Interviewer: The target is CheY chemotaxis protein, or a CheY-like receiver domain, from an unclassified Pseudomonas: MHSLNVLIIEEHPAQVLHLHQALNACGVFNVRVAEGVTALAQALKGGWAPDIALVDSRCDRTLVGALLEYPPQMSLIVRGEGRASPLELKARKEGIRVLGTLPLQPATRPLHAMLEHYRQTTPRAPKG

The starting minibinder is: SMREELIRFLRRLIASDIDPSMRQLFEVVLRYVEERDVSDEEAARLIEAVKEYIPGYPKARGQ

Here is the predicted structure of the unmutated complex.
Amino acid sequence: MHSLNVLIIEEHPAQVLHLHQALNACGVFNVRVAEGVTALAQALKGGWAPDIALVDSRCDRTLVGALLEYPPQMSLIVRGEGRASPLELKARKEGIRVLGTLPLQPATRPLHAMLEHYRQTTPRAPKG
Amino acid sequence: SMREELIRFLRRLIASDIDPSMRQLFEVVLRYVEERDVSDEEAARLIEAVKEYIPGYPKARGQ
């Protein structure tokens, strides 16, 4: 099912374009982008709730902090580092599930596998 | 410059009859480029990335 709501948290636009394309290739079309705190507030307006946030581990701490105050049903995929980042540690402390880590420019297949892991391990509520 | 070419390219795309989600993505890129002193190397990479994203637009090796 491609009803997943995915939020891209990324400050660098080439990465935004790459990630959006990779998500579309995985069959995810409900994609929003936040490159800063203002864009994050806009993306979350109107009751749109992300299932997954795909987060650059190098993003500004203010943007990350604002993201992590969002409802706890959101899961994270962390990009960039193969080690526990401050983002990953803080998310786990807040009770937010971290699905795993991907490279900054993930290939479609590893991204798809992570999304499928989410679907297999996360109870689905009816969306309408 | 490549920066000026990128800005011109993005503005044409945003003004065209494209899907609203694509317009939002190109607006993200445009804001980034307009707010920063983007090098010609980064601008060239962004031009290429934008072209790869646009389904149905001609690509250099697709024509």
């Amino acid at each position: 099912m491609h009803s997943l709501n995915v939020l891209i948290i990324e400050e660098h636009p080439a990465q935004v374009l790459h990630l959006h394309q990779a998500l579309n290739a995985c069959g995810v079309f409900n994609v929003r982008v936040a490159e800063g705190v203002t864009a994050l507030a806009q993306a979350l307006k109107g009751g749109w709730a992300p299932d997954i946030a795909l987060v650059d581990s190098r993003c500004d701490r203010t943007l990350v902090g604002a993201l992590l105050e969002y409802p706890p049903q959101m899961s994270l995929i962390v990009r960039g580092e193969g080690r526990a980042s401050p983002l990953e540690l803080k998310a786990r402390k807040e009770g937010i599930r971290v699905l795993g880590t991907l490279p900054l420019q993930p290939a479609t297949r590893p991204l798809h596998a992570m999304l499928e892991h989410y679907r297999q391990t996360t109870p689905r509520a009816p969306k309408g | 410059s490549m920066r000026e070419e990128l800005i011109r390219f993005l503005r044409r795309l945003i003004a065209s009859d494209i899907d609203p989600s694509m317009r939002q993505l190109f607006e993200v890129v445009l804001r980034y480029v307009e707010e920063r002193d983007v090098s010609d190397e980064e601008a060239a990479r962004l031009i290429e990335a934008v072209k790869e994203y646009i389904p149905g637009y001609p690509k250099a090796r697709g024509q």

Designer: All structures and effects on binding here are computed, not measured, and reflect how a structure prediction model judges the interface.

Interviewer: The first round is Y32R, in the binder's second helix. What happens?

Designer: A large predicted loss. Binder Tyr32 rests against target Pro13, and with arginine the model cannot place the binder reliably. An aromatic face probably suits the proline ring better than a flexible, charged chain.

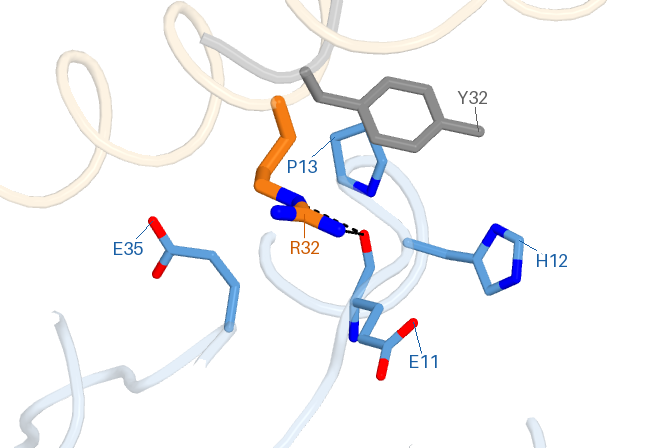
Y32R near target Glu11, His12, Pro13 and Glu35, with the old side chain gray, the new one orange and target residues blue. Each close-up shows one of several predicted models, with close polar atoms joined by dashes; a bond that most other predictions lack is treated as absent in the text.

Interviewer: What about E52K, in the third helix?

Designer: No predicted change. Binder Glu52 hydrogen-bonds to target Gln21 through its backbone, while lysine only grazes that residue, and binder Tyr53 slips off target Leu17. Charge here seems to matter little.

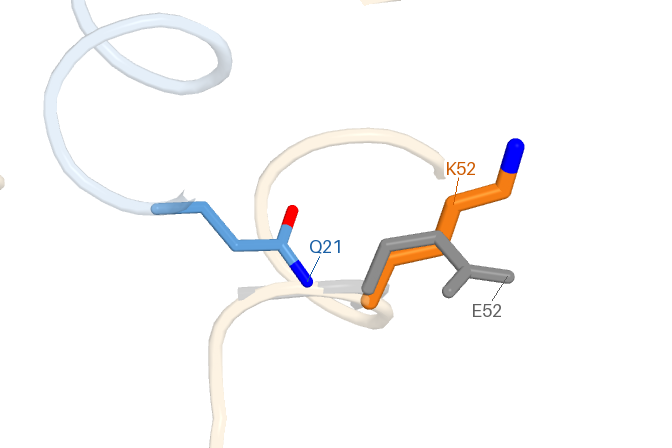
E52K beside target Gln21.

Interviewer: And R31Q, in the second helix?

Designer: That brings a large predicted loss. Binder Arg31 forms a salt bridge with target Glu35, and neutral glutamine leaves no dependable binding arrangement. The charge pair likely anchors the helix.

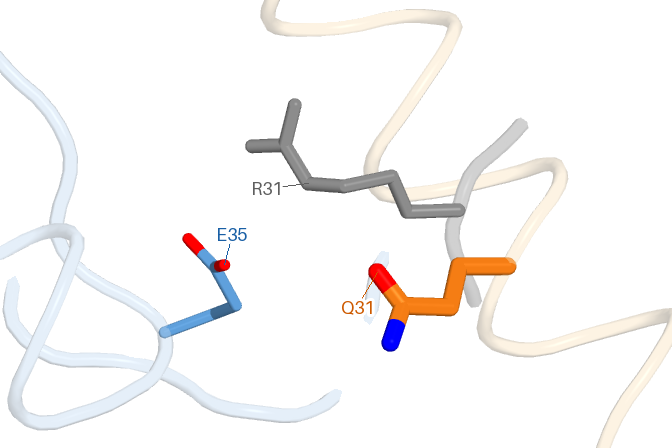
R31Q beside target Glu35.

Interviewer: How does L25A fare, on the same helix?

Designer: It gives a predicted gain and becomes the running best. Binder Leu25 lies against target Leu17 and His20, whereas alanine only brushes them and Val16. Meanwhile, binder Ser21 gains hydrogen bonds to target His20 and the backbone of target Val31. Removing bulk may let the helix settle closer.

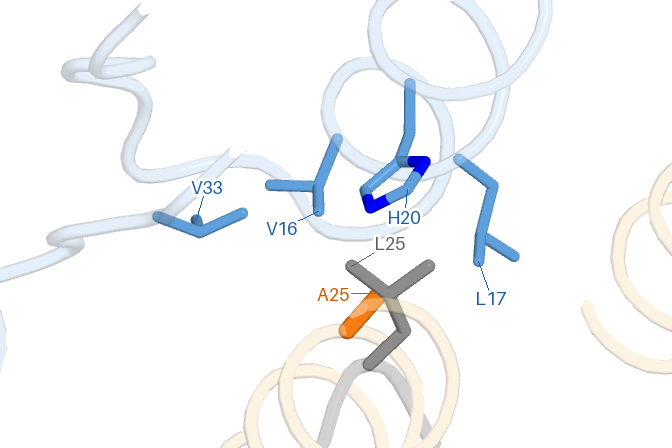
L25A among target Val16, Leu17, His20 and Val33.

Interviewer: What does S21G+Y53N do across the second and third helices?

Designer: The pair is a predicted loss. Binder Gly21 keeps the backbone bond to target His20 but lacks serine's hydroxyl bonds. Binder Asn53 still touches target Leu17 but gives up tyrosine's contacts with target His20 and Gln21. Either replacement could be responsible.

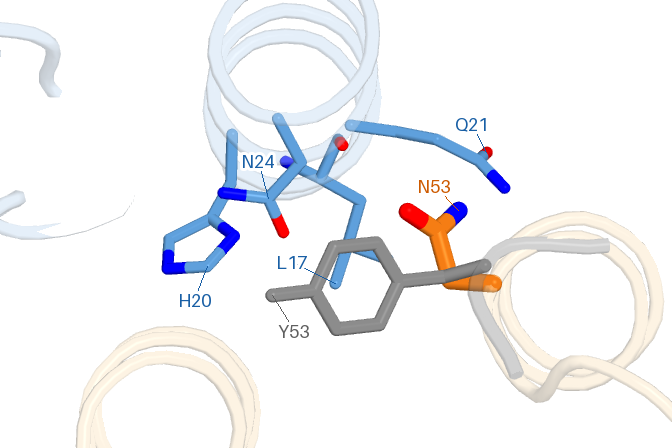
Y53N with target Leu17, His20, Gln21 and Asn24.

Interviewer: And V29R, in the second helix?

Designer: The predicted loss is large. Binder Val29 nestles against target Pro13 and Leu17, and arginine yields no trustworthy placement. This nonpolar patch probably cannot accommodate a long, charged side chain.

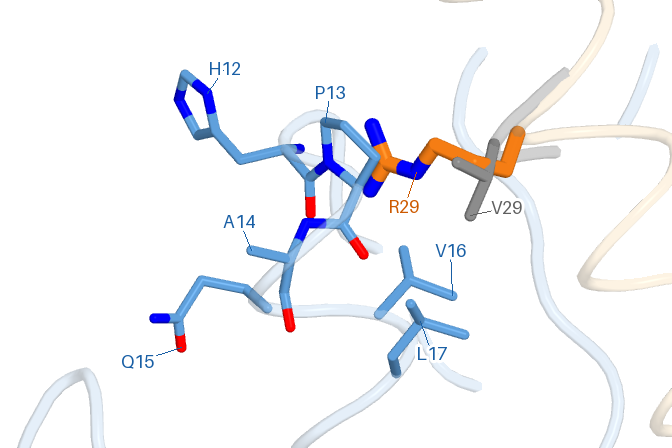
V29R laid onto the earlier design's pose, near target Pro13, Ala14, Val16 and Leu17.

Interviewer: What comes of E52Y?

Designer: The prediction is essentially unchanged. Binder Glu52 only skims target Gln21 in the running best, and tyrosine leans on it more fully, to no evident benefit. We keep glutamate.

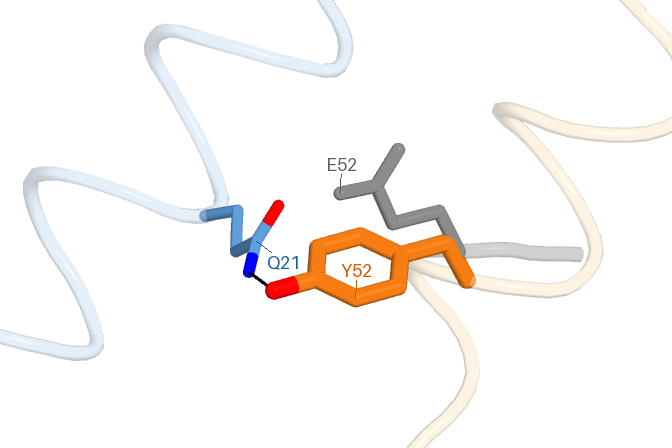
E52Y beside target Gln21.

Interviewer: Next is Q24H+R31T, both in the second helix.

Designer: Together they cause a large predicted loss, with no reliable docking. Binder Gln24 normally touches target Val33 and hydrogen-bonds to its backbone, while binder Arg31 pairs with target Glu35. Given R31Q, losing the charge could suffice, so histidine's effect is unknown.

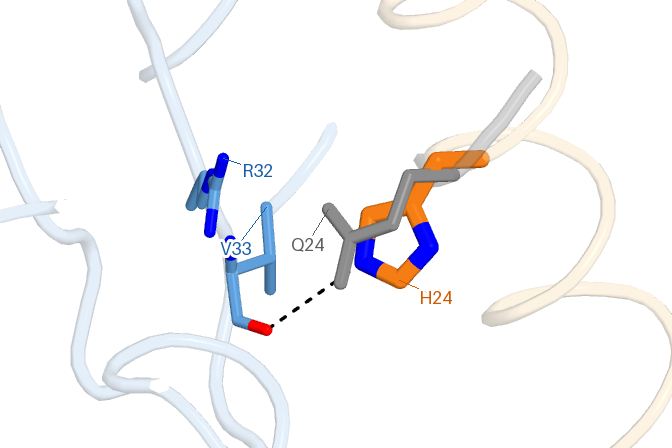
Q24H beside target Arg32 and Val33.

Interviewer: What about S21T alone?

Designer: A large predicted loss. Binder Ser21 hydrogen-bonds to target His20 and Val31, but threonine makes only glancing contact with them and target Phe29. The hydroxyl remains, so the added methyl probably spoils a tight fit.

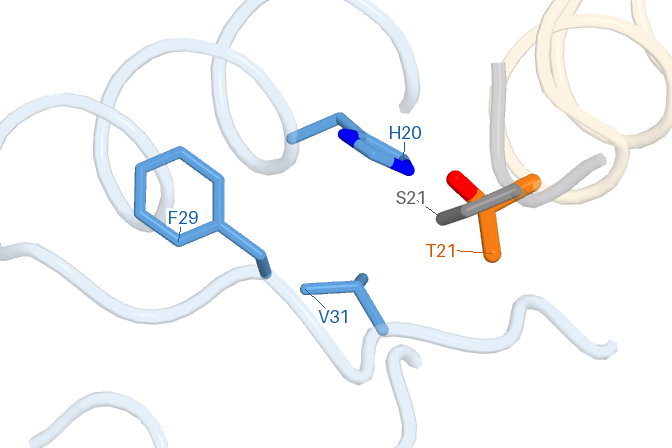
S21T near target His20, Phe29 and Val31.

Interviewer: How does Y53K turn out?

Designer: It is a predicted gain, and joins L25A in the running best. Like tyrosine, binder Lys53 lies along target Leu17 and Gln21 and hydrogen-bonds to target His20, though it no longer presses against that ring. Flexibility may help, but these similar contacts don't really explain the gain.

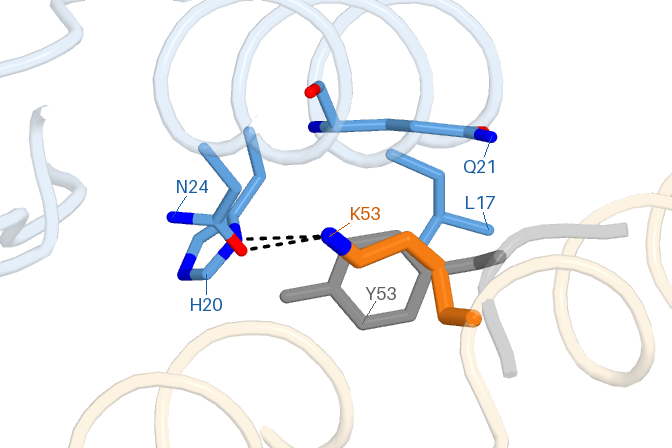
Y53K with target Leu17, His20, Gln21 and Asn24.

Interviewer: And R31P+Y32V, side by side?

Designer: We get a large predicted loss. The binder docks differently, and neither new residue keeps a lasting contact, so the links to target Glu35 and Pro13 are gone. Proline may also distort the helix, though the causes cannot be separated.

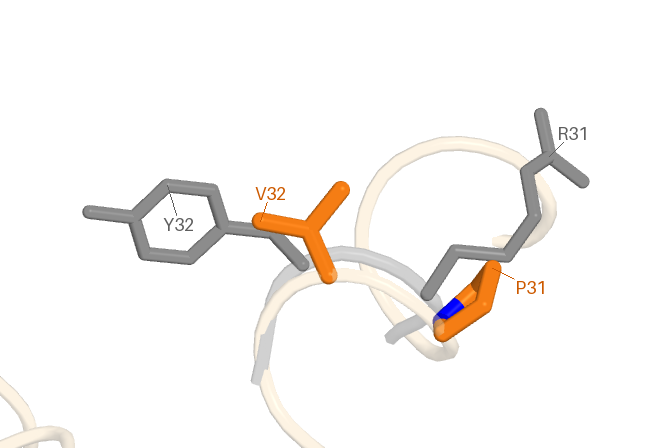
R31P+Y32V, with the old binder laid onto the new pose and no target residue close enough to draw.

Interviewer: What follows from S21D+K53L?

Designer: The result is a large predicted loss. Binder Asp21 still bonds to the target's Val31 backbone, and binder Leu53 touches target His20 and Gln21, but neither retains a hydrogen bond to His20. Binder Ala25 also leaves that histidine, while binder Val50 meets target Leu17. Weaker engagement of His20 may explain it, with either replacement contributing.

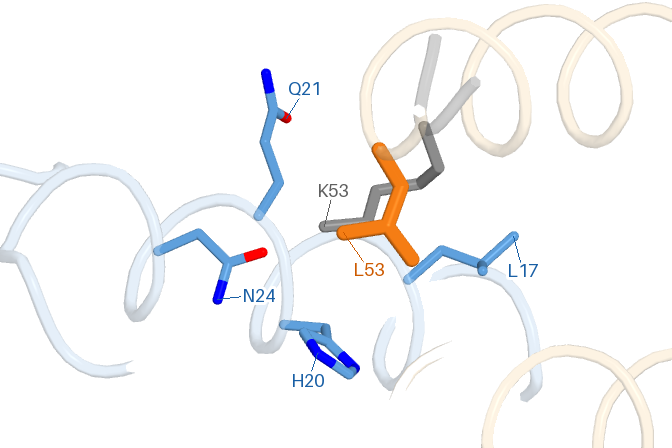
K53L with target Leu17, His20, Gln21 and Asn24.

Interviewer: And E27Q, in the second helix?

Designer: The prediction holds level. Neither glutamate nor glutamine at binder position 27 contacts the target consistently, so the running best stands.

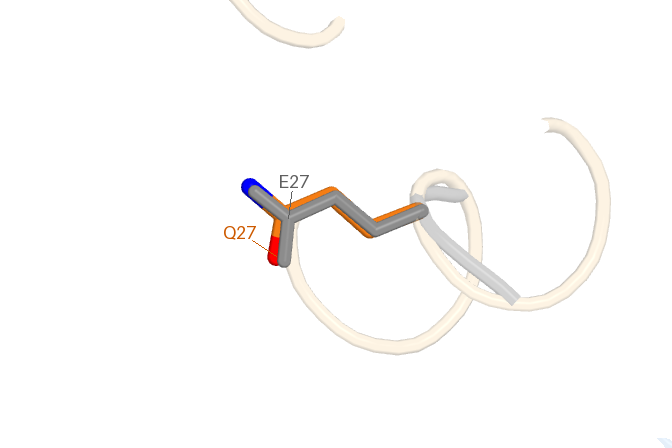
E27Q, with no target residue close enough to draw.

Interviewer: What about R3K+P55V, in the first and third helices?

Designer: A predicted gain, and both are carried forward. Neither position has persistent target contact before or after. However, binder Gly56 now forms a backbone hydrogen bond with target Gln21, binder Tyr57 reaches target Phe29, and binder Ala60 meets target Asn24. Removing proline may reshape that stretch, but neither replacement is isolated.

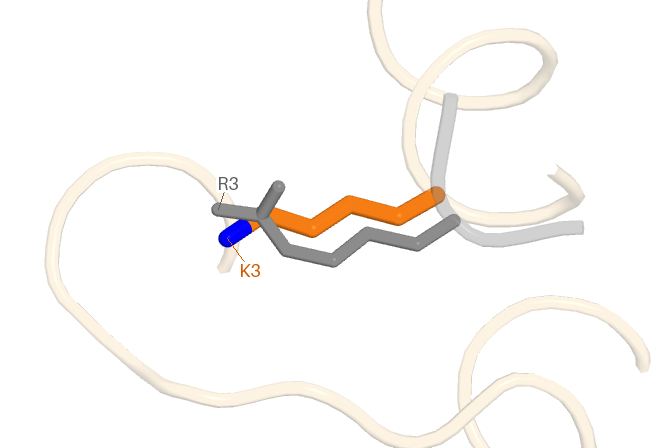
R3K, with no target residue close enough to draw.

Interviewer: How does K53F compare?

Designer: It produces a large predicted loss. Binder Lys53 now hydrogen-bonds to target His20, Gln21 and Asn24, whereas phenylalanine offers only nonpolar contact with target Leu17, His20 and Gln21. Binder Glu52 regains its bond to target Gln21, but binder Ser21, Ala25 and Phe26 lose contacts around target His20 and Leu17. Since tyrosine is tolerated earlier, the missing polar group seems likelier to blame than the ring.

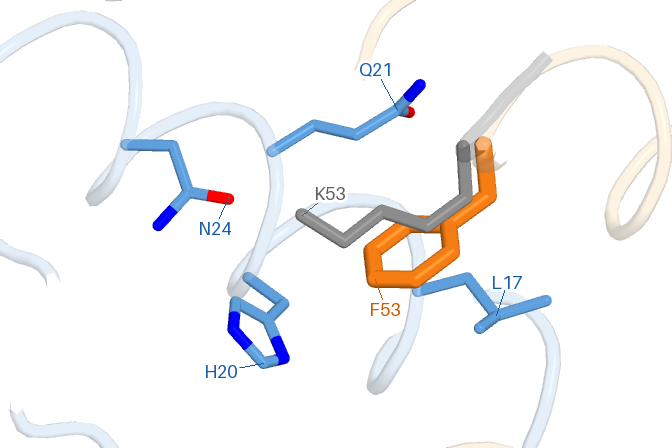
K53F with target Leu17, His20, Gln21 and Asn24.

Interviewer: And K53N+G56A, both in the third helix?

Designer: No appreciable predicted change, so neither is kept. Binder Asn53 trades lysine's bonds for contact with target Leu17 and a hydrogen bond to its backbone. Binder Ala56 touches target Gln21 in place of glycine's backbone bond, and binder Ser21 loses its bond to target Val31. Another polar residue apparently can serve at binder position 53, at least alongside alanine.

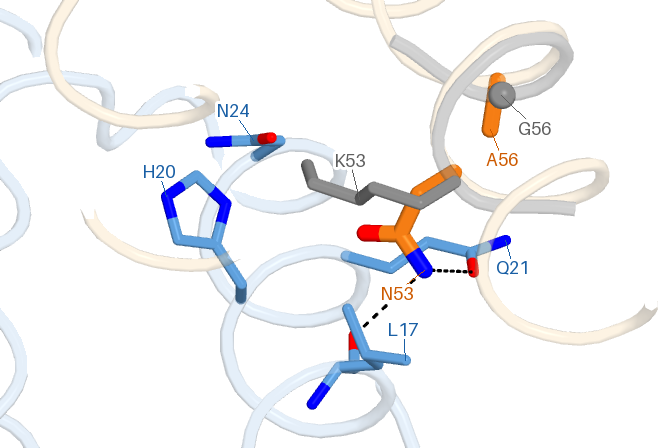
K53N+G56A with target Leu17, His20, Gln21 and Asn24.

Interviewer: What does Q24M do?

Designer: It is neutral in the prediction and is not retained. Binder Gln24's bond to the target's Val33 backbone gives way to methionine lying against target Arg32 and Val33. The added packing plausibly compensates.

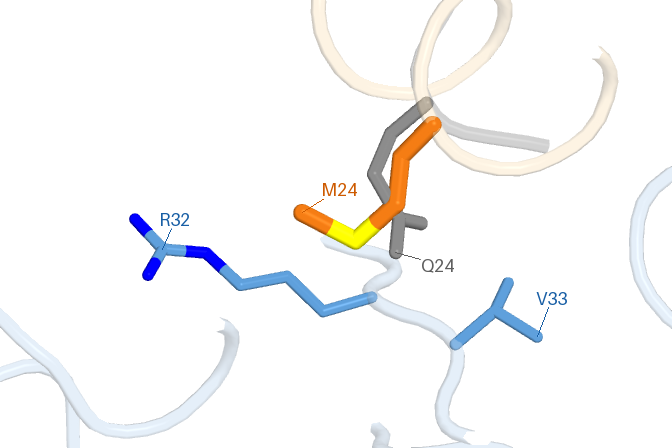
Q24M beside target Arg32 and Val33.

Interviewer: Which design is best overall?

Designer: The one carrying R3K+L25A+Y53K+P55V, a large predicted gain over the start, with a confidently modelled interface: SMKEELIRFLRRLIASDIDPSMRQAFEVVLRYVEERDVSDEEAARLIEAVKEKIVGYPKARGQ

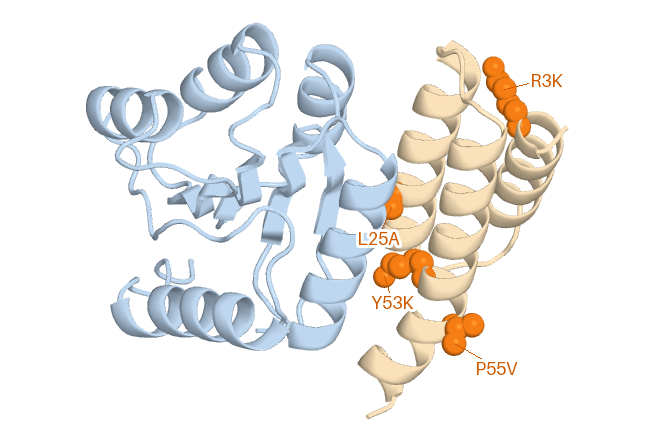
The final complex, with the target pale blue, the binder pale orange and side chains that differ from the start as orange spheres.

Interviewer: What does this target want from a binder?

Designer: The predictions favor a positive charge at binder position 31 facing target Glu35, an aromatic ring at 32 against target Pro13, and a compact nonpolar residue at 29 between target Pro13 and Leu17. Binder Phe26, Leu46 and Ala49 extend that nonpolar cover, though they are never varied.

Around target His20, they favor small residues, serine at binder position 21 and alanine at 25, plus a hydrogen-bonding side chain at 53, with lysine the best supported. Binder Tyr57, Ala60 and Arg61 add contact with target Phe29 in the design carrying Lys3 and Val55. Binder positions 27 and 52 tolerate the replacements tried, and 24 accepts glutamine or methionine.

The predictions argue against removing the binder's charge at 31, placing arginine at 29 or 32, adding bulk at 21 or 25, or making 53 purely nonpolar.